Changing a minibinder against an Actinokineospora SCP orthologue domain-containing protein

The starting design was a 94-residue minibinder that lay across a helix and a neighboring strand of its target, a bacterial SCP orthologue domain-containing protein from Actinokineospora. All the structures and effects described here were predicted by computation at the binding interface, and none was measured.

The target sequence, possibly one domain of the protein: MSAQAISLPLPTASELVAALHDHLARFAHVVAQPSSISVVTAQEYPVRVRLRGGTLAQTCAELLTWFESIEDGKTLVRRSPDGGTLILELRGHTADDVRVIVNGGLQWSLGWFPSLRAGQSTALGSALLSALAADPWEPDTTFPAAVINLSATGGDGR

The starting binder sequence: QSFRFDDAERRLLRAEFVRALGVDPDRLAAESSNSRAEFDGEQYPSVRLRVTITFDGGDYDFYMYAMRNDDGEPFLEFDFPLDAFEVLAELIRR

Co-folded model of the target and the binder:
């Protein structure tokens, strides 16, 4: 963004909070309850919604509920630049033109999307998203990524 | 590495905080620290401000992270746990 003044005022974070809260109230019977909401200044998509998730199937199921509430929604899967995180993401806007990113992250596993390289993203079609949400088999999640023996993984063979 | 803001940058970030939330951050019970913030799936060095809202007998925390974009310019992320988000929305509605 140049140093030039913007011709129209940007929404304040308070205005964005109110607008998203109205969206949540409107779609309370549809959308999965998020874990958190972020508002970021100077971004094309200033509102971010973090899903609760926990597994690939759960994250996909939650993303689908939000997809039903978001206009012009596009879904994708991406791998973080360091390669350690798989991110499922929906971009779009509310009826009041609040641009929103809804996403959930998981520890990356080679068994998921094996051709997805670090820093790469690819479109996630609705049929695949629905299939992943419905899959009764899930990858082993006995040890969440943040808890997988980080205290014990300092270079040992555990 | 050193992730700091000079006086002009701190004034800009304070002004952006006031514009964004309608509240002067110097009036809030807050602690700042160097931290890391997740933005678009990546961790960034940041300065974090923890903000506490007192509402209806409860305390609710949310966080502000000051970061730099690709051009090195400061920007803010406000991170609201869901309970803090609901309280803030209720206060705004009034």

The binder's fourth strand paired with the target's strand, with backbone hydrogen bonds from binder L76, F78 and F80 to target T41, V39 and I37, respectively. The binder's second helix rested F85, L88, A89 and I92 against the target helix around V17 and H21, while A20 in its first helix met target A13 and S14. Elsewhere, binder F39 and F75 covered target V40, and binder D40 and E77 formed salt bridges with target R48 and R50. Each trial altered the current lead, meaning the best design up to that point, and was compared with it.

The first trial was F85I, in the binder's second helix, where the phenylalanine had touched target V17, L20, H21, L24 and I37. Predicted binding was greatly reduced. Isoleucine still reached V17, H21 and I37 but fell short of L20 and L24, and a new hydrogen bond from binder R93 to target H21 did not make up the difference. The shorter, branched side chain probably could not fill this hydrophobic patch as the ring had.

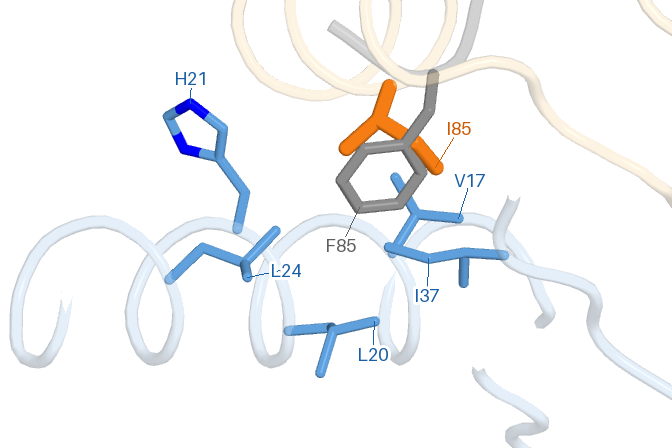
F85I beside target V17, L20, H21, L24 and I37, with the old side chain gray, the new one orange and target residues blue. Each close-up shows one of several predicted models, with close polar atoms joined by dashes; the text counts only contacts that most of the models share.

One turn along that helix, L88F replaced a leucine that leaned on target V17. This left predicted binding essentially unchanged, and the starting design stayed the lead. The phenylalanine also touched only V17, while binder F80 lost contact with target V39 and binder A20 lost a backbone hydrogen bond to target S14. The extra bulk apparently found nothing more to cover.

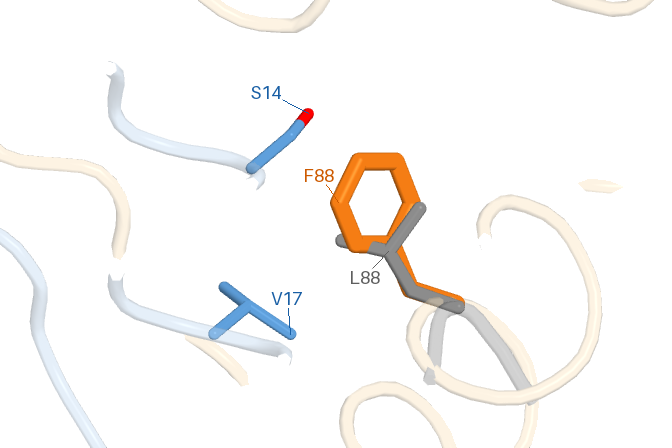
L88F with target S14 and V17.

The next trial combined E38L and F78Y. Binder E38, in the first strand, had only grazed target R50, while F78 in the fourth strand touched target A13 and paired with the backbone of V39. Predicted binding was about the same. L38 made no lasting contact, and Y78 kept the old interactions while adding packing against V39. Binder F75 slipped off target V40, however, so gains and losses may have canceled.

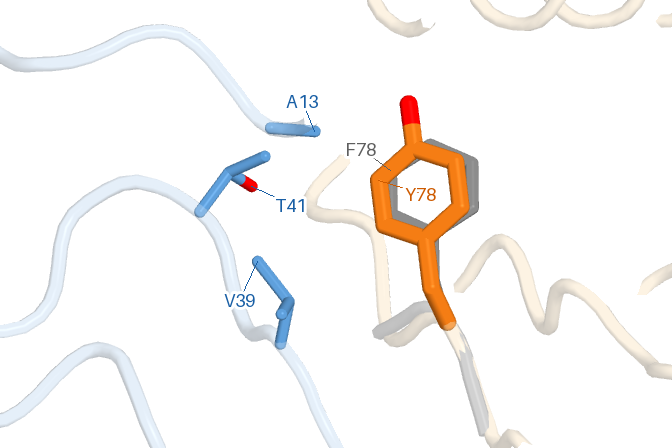
F78Y with target A13, V39 and T41.

F75N then changed the fourth-strand phenylalanine that had covered target V40. Predicted binding was reduced. The asparagine merely brushed target T41, A42 and Q43, and neighboring binder E77 lost its hold on target S38. A small polar amide was likely a poor substitute for a ring lying against a valine's methyl groups.

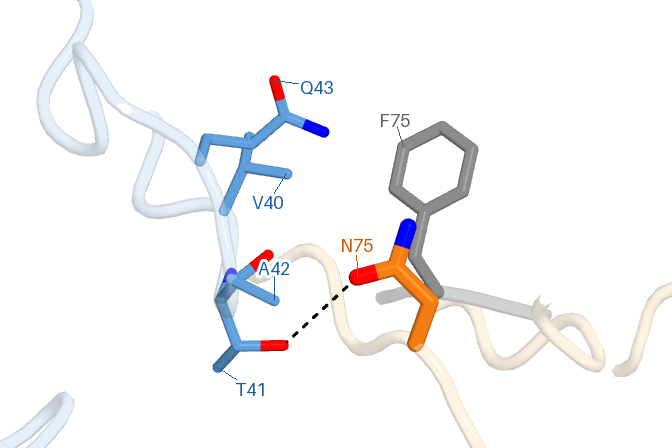
F75N with target V40, T41, A42 and Q43.

Next door, L76M altered a binder residue whose hydrogen bonds to target T41 came from its backbone. There was no appreciable change in predicted binding. Methionine kept those bonds and added some packing against T41, which seemed to be worth little.

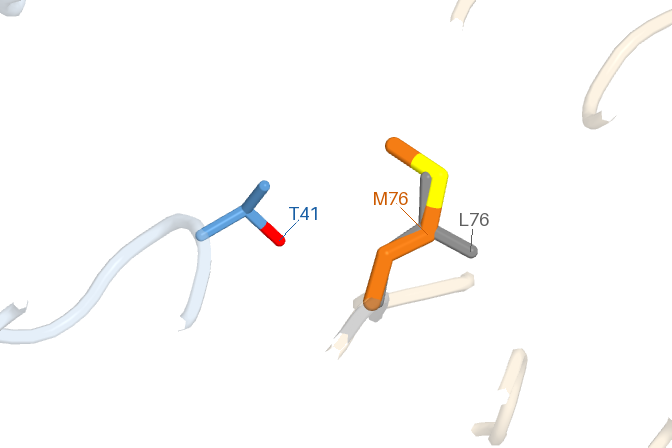
L76M with target T41.

The same position was changed again with L76V, this time alongside E42L in the binder's second strand, where the glutamate had rested on target P81. Predicted binding was again unchanged. V76 preserved the backbone bonds to target T41, and L42 made only glancing contact with P81. Together with the methionine result, this suggested that position 76 contributed mainly through its backbone.

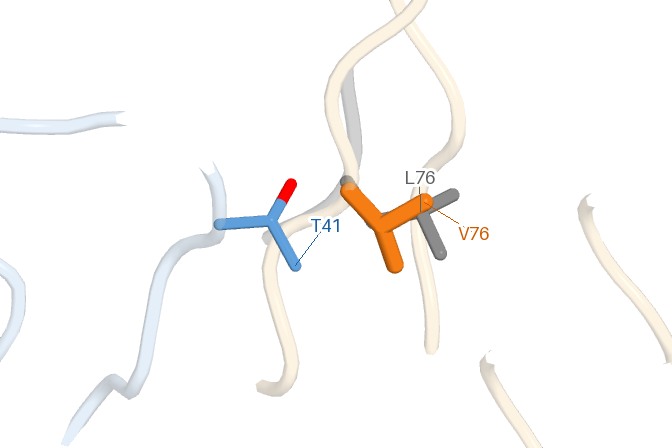
L76V with target T41.

L82K and L88M were tried together in the binder's second helix, where the leucines had touched target Q33 and V17, respectively. Predicted binding stayed level. K82 hydrogen bonded to Q33, lay against Q33 and P34, and made a backbone bond with target S35. M88 hardly reached V17, and binder F80 lost target V39. The lysine's gains may have offset looser packing nearby, but the effects could not be separated.

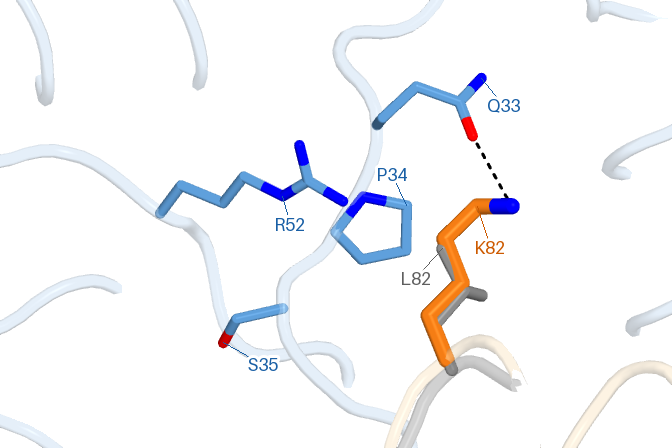
L82K with target Q33, P34, S35 and R52.

L12R changed a residue in the binder's first helix that had no persistent contact with the target. Predicted binding was improved, and this design became the current lead. The arginine did not settle on the target either. The new interactions appeared elsewhere: binder E16 hydrogen bonded to target T41, and binder D79 gained a hydrogen bond to target S36 and a salt bridge with R50. The effect was presumably indirect, perhaps a small adjustment in how the binder sat.

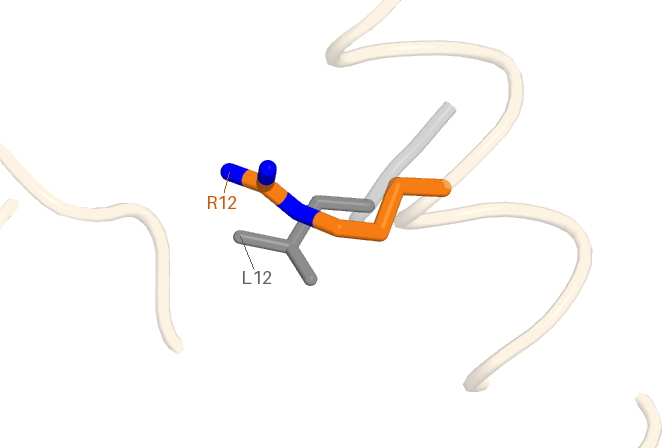
L12R, with no target residue near enough to be drawn.

With R12 in place, F80L changed the fourth-strand residue that touched target V17 and V39 and paired with the backbone of I37. The trial reduced predicted binding. Leucine kept the backbone bond but lost the side-chain packing, although binder F78 picked up contact with both valines. Binder E16, D40 and E42 also lost interactions. The ring probably spanned the space between the target's helix and strand better than leucine could.

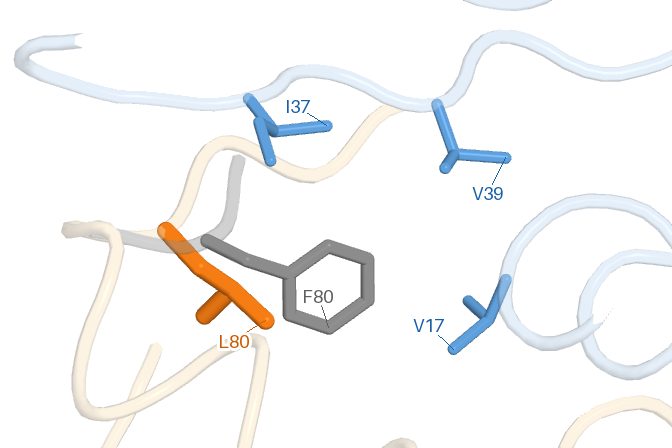
F80L with target V17, I37 and V39.

D40F and E77G came as a pair. Binder D40, in a loop, had made a salt bridge with target R48 and a backbone hydrogen bond to R78, while E77 hydrogen bonded to target S38 and lay against S38 and V40. Predicted binding was reduced. F40 touched target R48, R91 and I101 but gave up the polar interactions, and G77 scarcely met target V39 or V40. Losing the charge pair could have been responsible, as could placing a flexible glycine in the pairing strand.

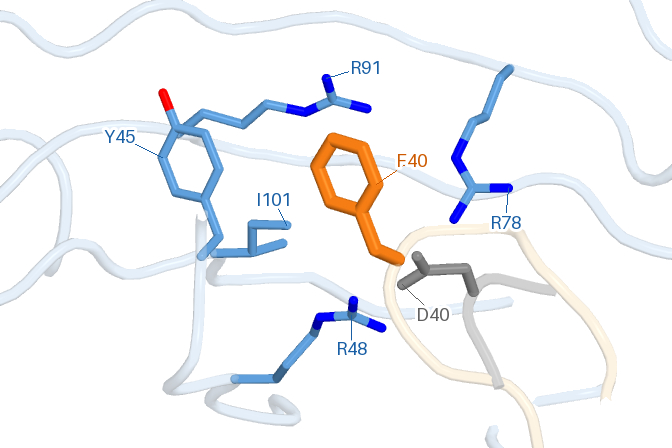
D40F with target Y45, R48, R78, R91 and I101.

F75K returned to the binder phenylalanine over target V40. Here predicted binding was sharply reduced. The lysine left V40 and only skimmed target Q43, while binder F39 and D40 both lost their interactions with target R48. As with asparagine, removing the hydrophobic cover was the likely problem, and a positive charge in the region of R48 may have added to it.

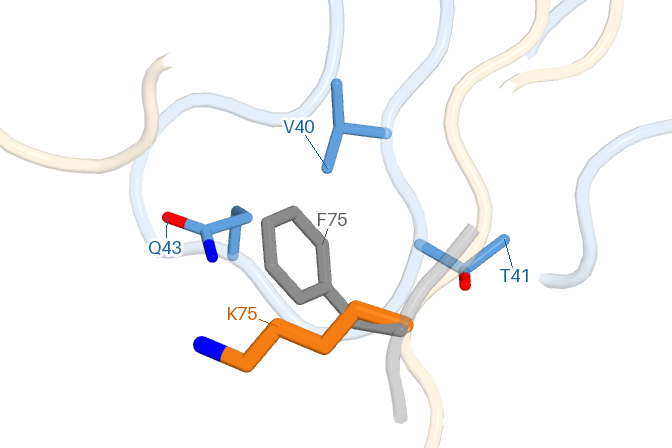
F75K with target V40, T41 and Q43.

Two fourth-strand changes followed, E77K and D79E. Binder E77 had hydrogen bonded to target S38 and touched V40, and D79 had hydrogen bonded to target S36 and S38 and formed a salt bridge with R50. Predicted binding was improved, so both changes joined R12 in the current lead. K77 still lay against S38 and V40 but brought a like charge close to R50, and E79 made only faint contacts. Several interactions elsewhere also disappeared. The contacts did not explain the gain, and neither change could be credited alone.

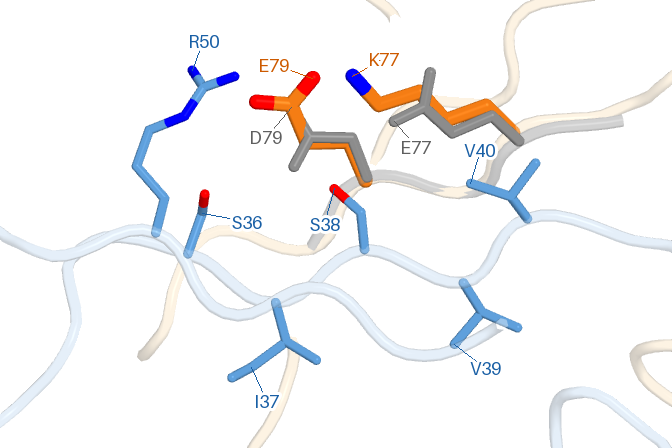
E77K and D79E with target S36, I37, S38, V39, V40 and R50.

G41K put a side chain on a binder loop glycine that had lightly touched target R78, S80 and I87. A large reduction in predicted binding followed. The lysine reached target I87 and hydrogen bonded to N103, but its charge sat close to target R50. Repulsion was a plausible cause, although the current lead already tolerated K77 near that arginine. The loop may also have needed glycine's small size or its freedom to adopt unusual backbone angles.

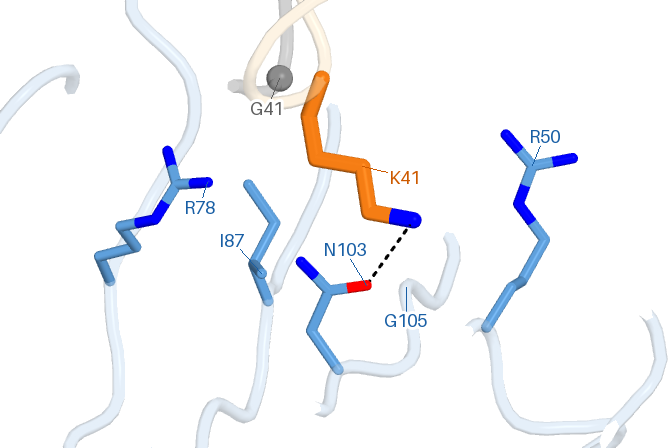
G41K with target R50, R78, I87, N103 and G105.

In the binder's first helix, A20Q replaced an alanine whose backbone hydrogen bonded to target A13 and S14. This improved predicted binding, and Q20 was carried into the current lead. The glutamine kept the backbone bonds, added a hydrogen bond to the backbone of A13, and nestled against target A13 and T41. Its length and amide group probably let it use a partly polar spot that alanine could not reach.

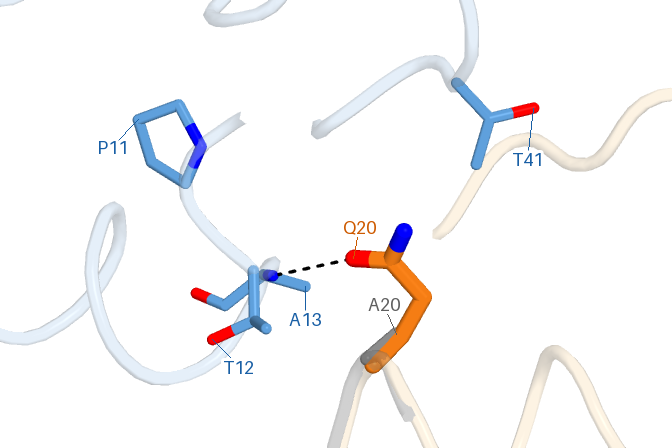
A20Q with target P11, T12, A13 and T41.

F80D revisited the binder phenylalanine that rested on target V17 and paired with I37. Predicted binding was greatly reduced. The aspartate kept the strand pairing, added a hydrogen bond to the I37 backbone and touched target S36, but it left V17. The binder shifted on the target, with its L82 losing target Q33 and S35 and its F85 losing H21. This fitted the leucine result: the site seemed to need a large hydrophobic group, and a small charged one suited it especially poorly.

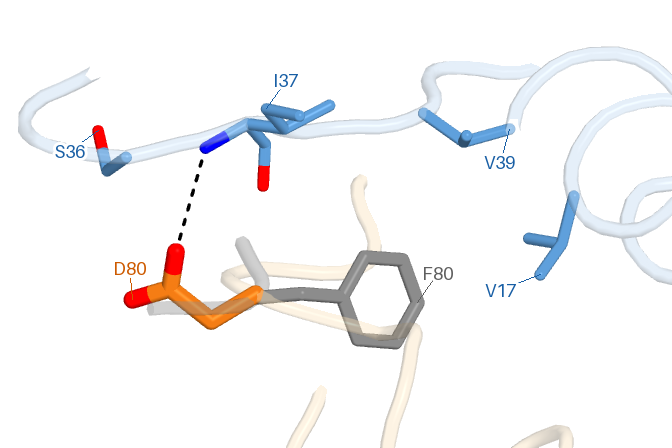
F80D with target V17, S36, I37 and V39.

E86K reversed the charge of a residue in the binder's second helix that had no stable target contact in the current lead. Predicted binding was effectively unchanged, and the change was not kept. The lysine only brushed target H21 and Q33, likely too peripheral a position for its charge to matter much.

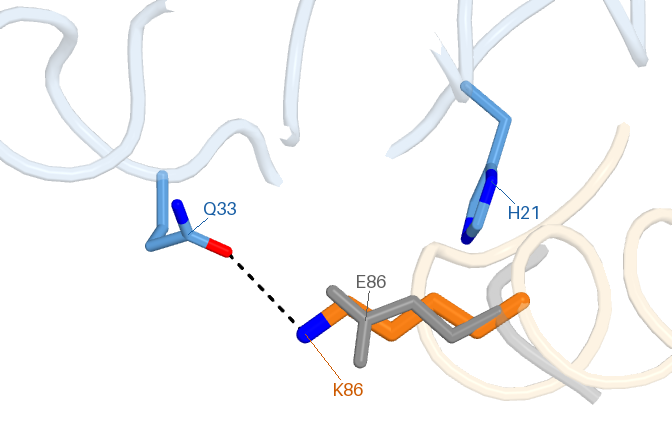
E86K with target H21 and Q33.

The best design overall carried L12R, A20Q, E77K and D79E. Its predicted binding was greatly improved over the start, and its interface was modelled with confidence. It retained the strand pairing and the aromatic residues, and binder E38 now supplied the salt bridge to target R50.

The final binder sequence: QSFRFDDAERRRLRAEFVRQLGVDPDRLAAESSNSRAEFDGEQYPSVRLRVTITFDGGDYDFYMYAMRNDDGEPFLKFEFPLDAFEVLAELIRR

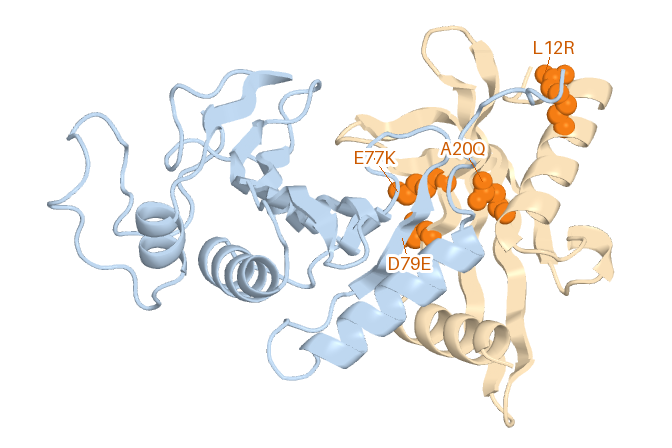
The whole final complex, with the target pale blue, the binder pale orange and side chains that differ from the start shown as orange spheres.

For this target, the predictions favored a binder strand paired with target I37, V39 and T41 and supported by large hydrophobic side chains. Phenylalanine beat every replacement tried at binder position 75 over target V40, at 80 against V17, and at 85 on the patch formed by V17, L20, H21, L24 and I37. Glutamine was preferred to alanine at binder position 20, beside target A13 and T41. R12 and the K77 and E79 pair were also favored, though without a clear contact explanation. Binder positions 76, 86 and 88 tolerated the changes tried, with no gain in predicted binding. The predictions argued against smaller or polar residues at the key phenylalanines, against lysine in place of binder G41, and against removing the D40 salt bridge to target R48 together with the side chain at binder position 77.